Side-chain recognition between a minibinder and a DUF2726 protein

The binder covered a largely helical surface of a DUF2726 domain-containing protein from Gammaproteobacteria, where small aliphatic side chains lay among charged ones and neighboring strands contributed further polar groups. All structures and binding outcomes described here were predicted by computer, not measured.

Target sequence: MSEAIFTKKPLMNKSEYQLFLKITQRLSSIENRQYFRLFSQVSMGEILATKDNRHFALINSKRIDFLIIDRKGYPVIAIEYQGKGHYQQNAIERDAIKREACRKANIKYLEFDDENDQIQLEAMTKYLHLYLEEQNAKSNPNQLAKN

Starting binder, a helical chain of 72 residues: MTREELREALERLAALIRADFEELKELREIIMKSGDPDETPVERVDFKSIMRDFERLAALFAKILREYEAAQ

Computed backbone of the complex, before any changes:
Amino acid sequence: MSEAIFTKKPLMNKSEYQLFLKITQRLSSIENRQYFRLFSQVSMGEILATKDNRHFALINSKRIDFLIIDRKGYPVIAIEYQGKGHYQQNAIERDAIKREACRKANIKYLEFDDENDQIQLEAMTKYLHLYLEEQNAKSNPNQLAKN
Amino acid sequence: MTREELREALERLAALIRADFEELKELREIIMKSGDPDETPVERVDFKSIMRDFERLAALFAKILREYEAAQ
């Protein structure tokens, strides 16, 4: 134990934190805002299940920057921040594995960059409204027939 | 990387490339069927993002393929 030295560090870098604040603000402004929750630095092994050990090994150590869940705790949107850094070979495949895993699990996968994030925030908002409509239809199927 | 590791990487990349290509085809059909860009904003964001991913994977595949051929 005398060899163990721990110091605190920020959960996310400055650019990631600014994006976190923008997503938080947008979520607080949508109708039925209590339906969704935002998390950061989520392990994919906590939100994906598979019986195949090979597939599990692919996702187990991978993390996503931000996750929006519904009120039942199910993942809705996985959000990745793409900074201006150079892409290395392993980063390209790593990011593609995350996207494919989300696609197979029916989790929306959105990428944000440093330039103009307003288009992505608008797509996020539109998707959340569609998600709410779908969930409401499942809870009350007779209302689909009237619309 | 060994020749076997390069071959395995090529197989993984090919599978990811195929998955992106199939998604791009589906998105293209949705976007073109609509005709109105205001009706498909989510799909248009998805298409741009996945096309970028596809292009990066294809470039990486080509790089790894050259390494595989040189590893004779």
């Amino acid at each position: 134990m005398s060899e163990a030295i721990f110091t605190k560090k920020p959960l996310m870098n400055k650019s990631e934190y600014q994006l976190f604040l923008k997503i938080t603000q947008r979520l607080s402004s949508i109708e039925n805002r209590q339906y969704f929750r935002l998390f950061s630095q989520v392990s994919m092994g906590e939100i994906l299940a598979t019986k195949d050990n090979r597939h599990f090994a692919l996702i187990n150590s991978k993390r996503i920057d931000f996750l929006i869940i519904d009120r039942k705790g199910y993942p809705v949107i996985a959000i990745e921040y793409q900074g201006k850094g150079h892409y290395q070979q392993n980063a390209i495949e790593r990011d593609a594995i995350k996207r494919e895993a989300c696609r197979k699990a029916n989790i929306k996968y959105l990428e944000f960059d440093d330039e103009n994030d307003q288009i992505q925030l608008e797509a996020m908002t539109k998707y959340l409204h569609l998600y709410l409509e779908e969930q409401n239809a499942k809870s009350n199927p007779n209302q689909l027939a009237k619309n | 990387m060994t020749r076997e590791e390069l071959r395995e990487a090529l197989e993984r990349l090919a599978a990811l490339i195929r998955a992106d290509f199939e998604e791009l085809k589906e998105l293209r059909e949705i976007i073109m069927k609509s005709g109105d860009p205001d009706e498909t904003p989510v799909e248009r964001v998805d298409f741009k993002s996945i096309m970028r991913d596809f292009e990066r994977l294809a470039a990486l595949f080509a790089k790894i393929l050259r390494e595989y051929e040189a590893a004779q």

Both binder helices met the target helix running through Q89 to R103, and the second also reached target K108, E111 and A123. Each variant carried replacements in the best binder so far, called the template, and was compared with it.

1. Our calculations indicated that P41K/D46E/K63E strongly disfavored complex formation, and no reliable binding mode emerged. In the template, binder P41 lay against target K126, D46 paired with target K108, and K63 hydrogen-bonded to target Q89. A lysine beside K126 may have been repelled, but its effect could not be separated from the others.

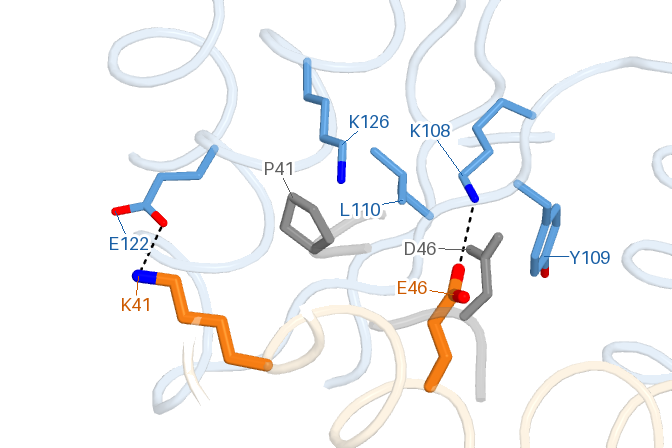
D46E and P41K near target K108, E122 and K126, with old side chains in gray, new ones in orange and target residues in blue. In every panel, a dashed line is a polar contact in that particular model; the discussion ignores those that don't recur across predictions.

2. Seemingly, the R12K/L60V/K63G variant's predicted affinity was lower than the template's. Binder K12 failed to keep arginine's salt bridge to target E93, and glycine gave up the hydrogen bond to target Q89, although V60 still touched target Q89 and I92. Contacts with target I97 and R103 also thinned, suggesting a wider loosening.

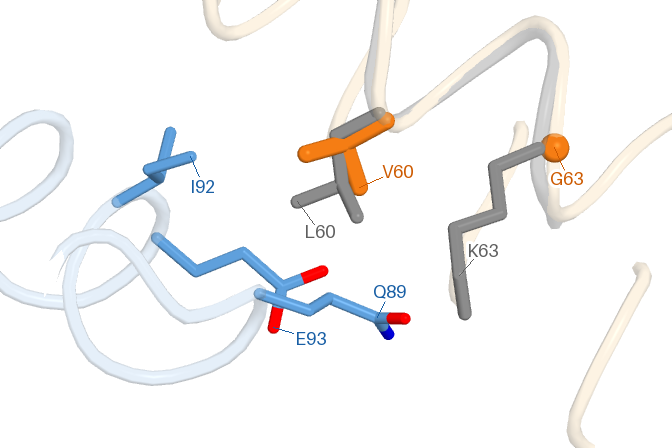
L60V and K63G beside target Q89, I92 and E93.

3. For L16V/A19L/D53P, computed binding was much lower, and the complex could not be modelled with confidence. Binder L16 had covered target A96, I97 and E100, A19 had grazed target E100 and R103, and D53 had paired with target R99. Proline removed that charge and probably distorted the second helix as well.

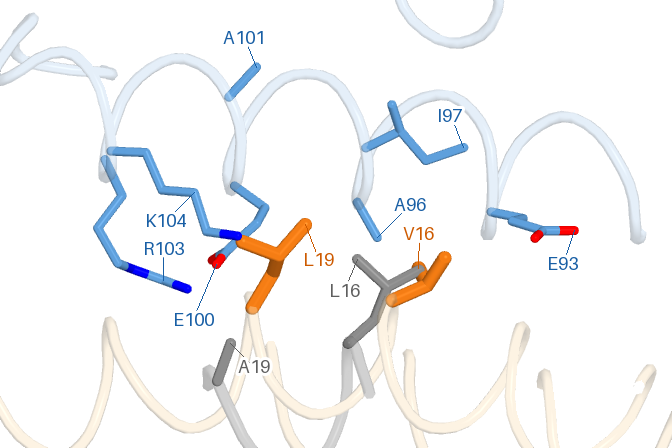
L16V and A19L, overlaid on the template's pose, near target A96, I97, E100 and R103.

4. Our calculations indicated that D20S strongly disfavored association. Serine, short and uncharged, lost the salt bridge to target R103. Binder L16 also left target E100, while binder E23 and D53 came close to the like charges of target E100 and E111. The aspartate apparently helped keep the surrounding charges in register.

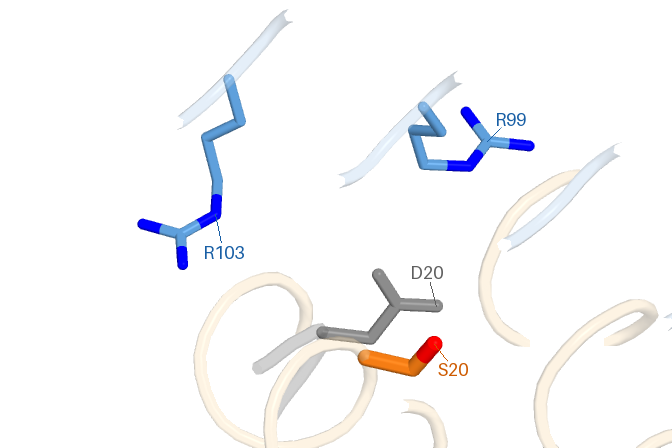
D20S with target R99 and R103.

5. The S49H variant's modelled affinity seemed lower than the template's. The serine had hydrogen-bonded to target R99 and E111, whereas histidine rested against E111 and bonded to target N116. Binder D20 gained a salt bridge to R99, but binder V42, V45 and I50 lost contact with target Y127, A123 and R99, respectively. The larger ring probably displaced the second helix.

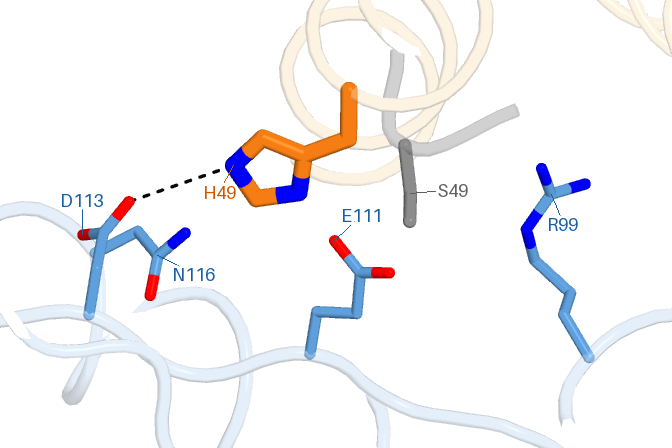
S49H among target R99, E111, D113 and N116.

6. For I64L, predicted binding was essentially steady, and the template was retained. Leucine settled against target Q89, which isoleucine had only brushed, while binder K63 lost its hydrogen bond to that residue. The changes may have cancelled, or both may have mattered little.

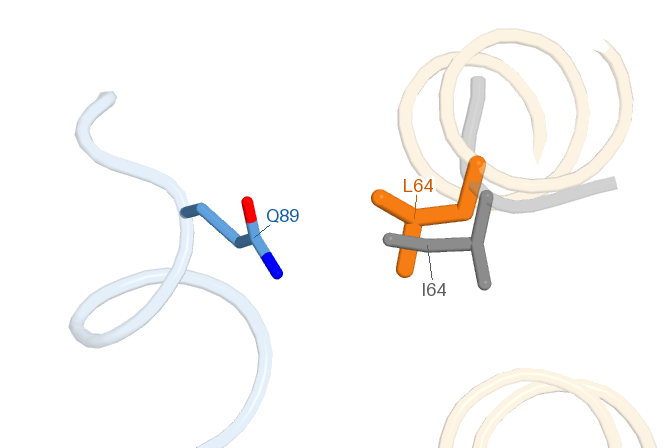
I64L next to target Q89.

7. According to the calculations, R12K/A19L/L57D greatly disfavored complex formation, leaving no dependable pose. Binder R12 had paired with target E93, A19 had been marginal, and L57 had covered target I92 and A96. Placing a carboxylate on that nonpolar patch was plausibly costly, although both other replacements had already appeared in unfavorable variants.

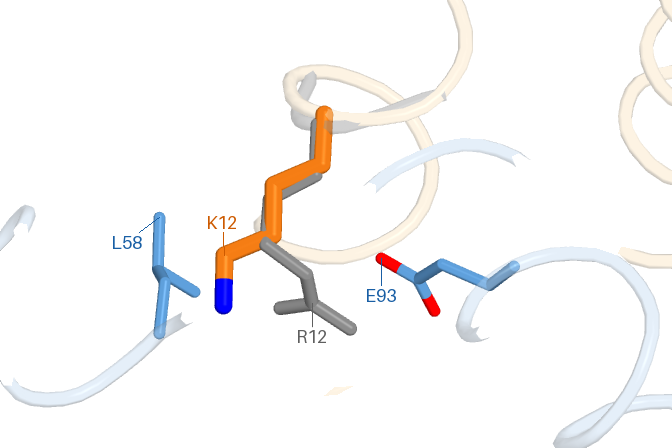
R12K, overlaid on the template's pose, near target L58 and E93.

8. The R56F variant's predicted affinity fell far below the template's, and its placement was uncertain. Binder R56 had lain along target Y87 and I92. Phenylalanine might have seemed suited to such neighbors, but the site evidently preferred a flexible chain with a charged tip to a rigid ring.

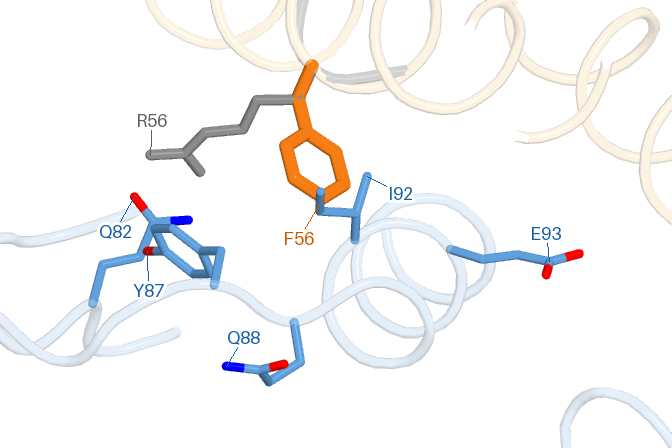
R56F, overlaid on the template's pose, near target Q82, Y87 and I92.

9. For D53I, expected binding was much lower, with no well-defined complex. Binder D53 had touched target A96 while forming a salt bridge with target R99. Isoleucine offered nonpolar surface but no partner for the arginine, which suggested that the carboxylate was important here.

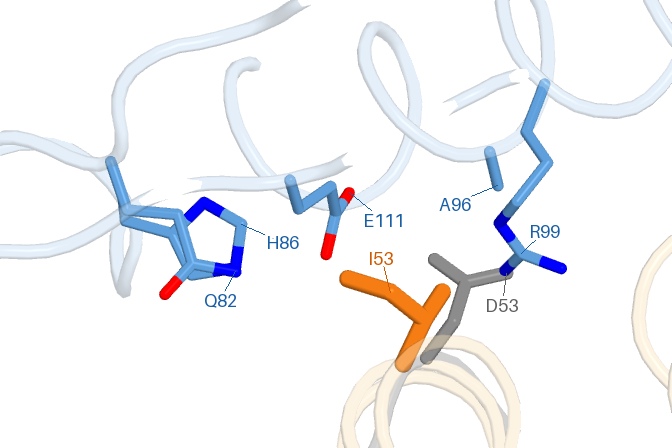
D53I near target A96, R99 and E111.

10. Our calculations indicated that D38I favored complex formation, and this variant became the template. Neither residue at this binder loop position made lasting contact with the target. Binder D53 now also nestled against target R99, but the contacts did not explain how the loop replacement helped.

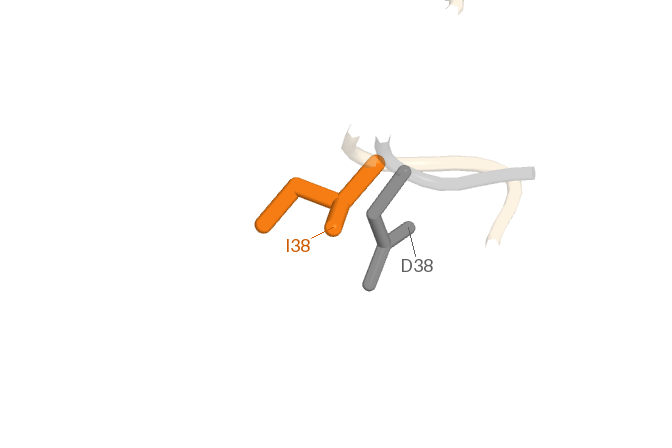
D38I, with no target residue close enough to be drawn.

11. The L13K/D46L/D53L variant's computed affinity appeared far lower than the template's, and no trustworthy pose was found. Binder L13 had rested against target E93, while D46 and D53 had paired with target K108 and R99. The new leucines could balance neither positive charge, a likely though unisolated cause.

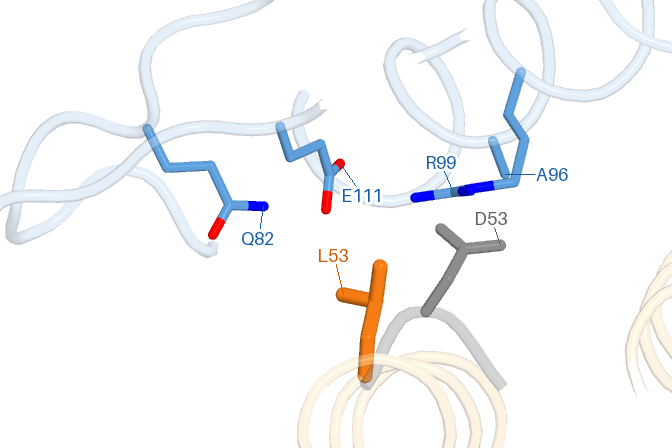
D53L, overlaid on the template's pose, near target A96, R99 and E111.

12. For A9F/I50T/R56K, predicted binding was higher, and all three replacements were carried forward. Binder F9 reached target Q89 and E93, which alanine had not, while L13 withdrew from E93. T50 exchanged nonpolar contact with target R99 for a hydrogen bond. K56 stayed against target Y87 and I92 without the hydrogen bond that arginine had by then made to Y87. Credit could not be assigned individually.

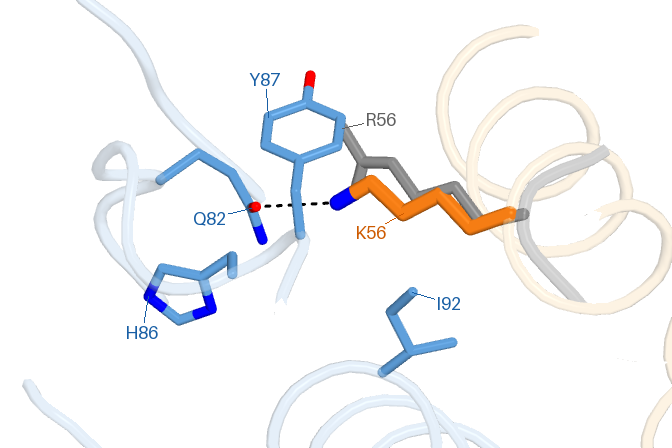
R56K beside target H86, Y87 and I92.

13. The calculations indicated that R7K/P41L/E69R favored association, giving a new template. Binder positions 7 and 69 stayed clear of the target before and after. L41 lay against target E122 and A123, where proline had touched K126. This new packing was a plausible source of the gain, though the binder's more positive net charge may have contributed.

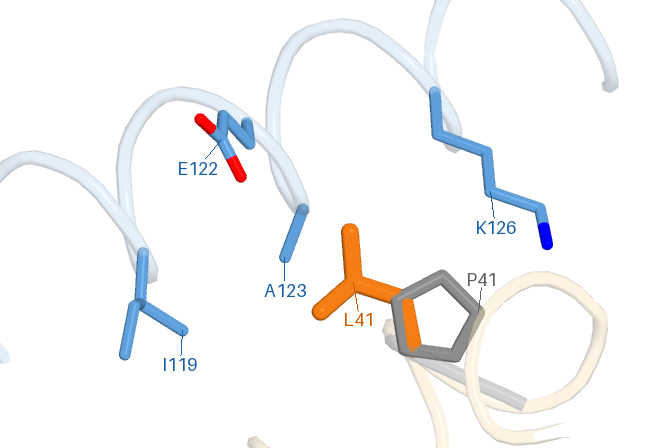
P41L with target E122, A123 and K126.

14. Seemingly, the E39L/D53A/L57R variant's modelled affinity was far below the template's, with no credible binding arrangement. Binder E39 had bonded to target K126 through the backbone, an interaction leucine could in principle preserve. More probably, alanine left target R99 unpaired while arginine brought another positive charge to the adjacent I92 and A96 patch.

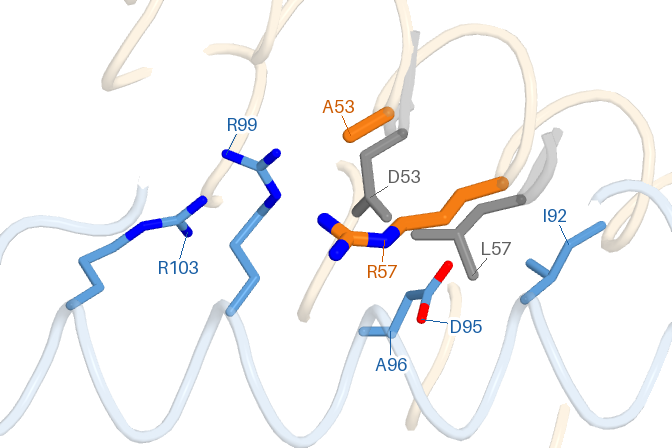
L57R and D53A near target I92, A96 and R99.

15. For F9K, computed binding held about steady, so the template kept phenylalanine. Lysine traded the ring's contact with target Q89 and E93 for a salt bridge to E93, and binder L13 and L16 regained contact with target E93 and E100. An aromatic ring thus appeared dispensable here.

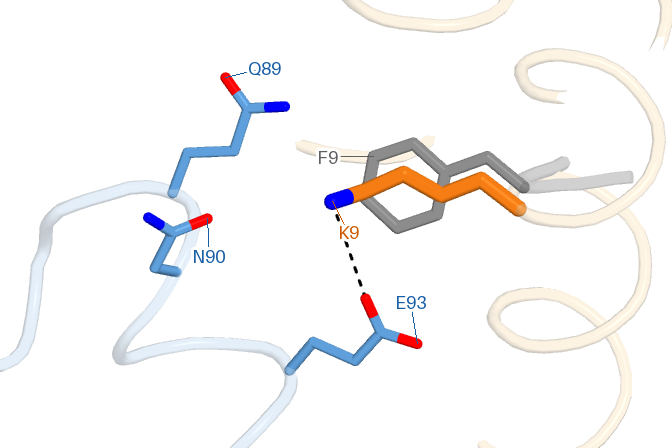
F9K beside target Q89, N90 and E93.

16. Our calculations indicated that A19E/V45A/L60A heavily disfavored complex formation, and the binder could not be placed reliably. Binder A19 had sat at the fringe of target E100 and R103, V45 against target A123, and L60 against target Q89 and I92. The new alanines presumably left gaps, and glutamate may have been repelled by E100.

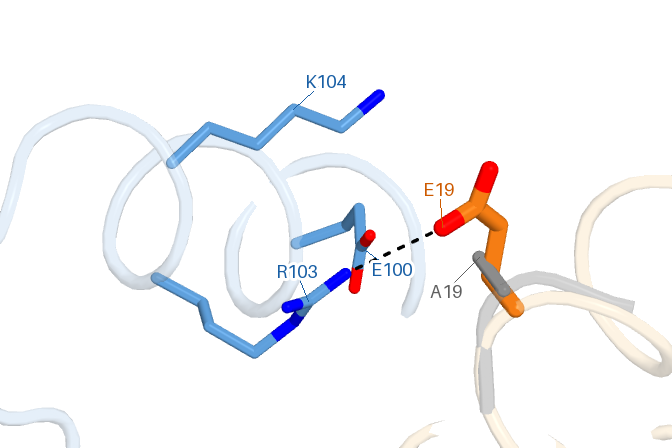
A19E near target E100, R103 and K104.

The best design was variant 13, which carried R7K/A9F/D38I/P41L/I50T/R56K/E69R. It gave a confidently modelled interface and was predicted to bind far better than the starting binder.

Final sequence: MTREELKEFLERLAALIRADFEELKELREIIMKSGDPIETLVERVDFKSTMRDFEKLAALFAKILREYRAAQ

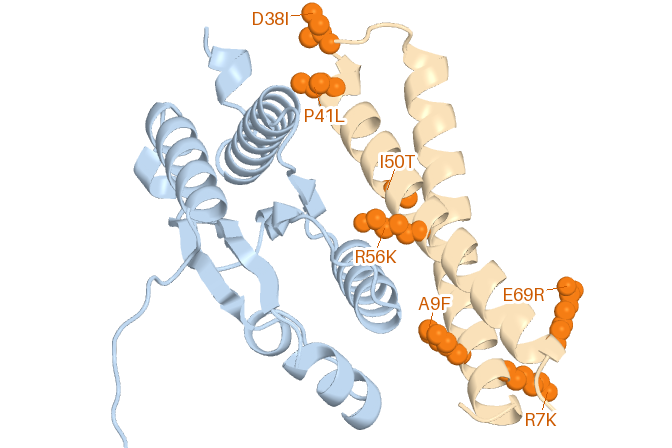
The final complex, with the target in pale blue, the binder in pale orange and side chains differing from the start as orange spheres.

Overall, the predictions favored binder carboxylates facing the target's arginines, D20 at R103 and D53 at R99, with a small hydrogen-bonding S49 between target R99 and E111. At binder position 56 they favored a flexible basic chain beside target I92, while position 9 accepted either phenylalanine or lysine near target E93.

Less direct evidence, from combined replacements and persistent contacts, supported binder R12 at target E93, D46 at target K108 and T50 at target R99. It also supported aliphatic side chains at binder 16, 57 and 60 over target I92, A96 and I97, and at binder 41, 42 and 45 around target A123. Isoleucine was preferred to aspartate at loop position 38, for unclear reasons.

The predictions argued against removing the charge at binder 20 or 53 and against rings at 49 or 56. More tentatively, they disfavored charging position 57 or shrinking the aliphatic side chains that covered the target helices.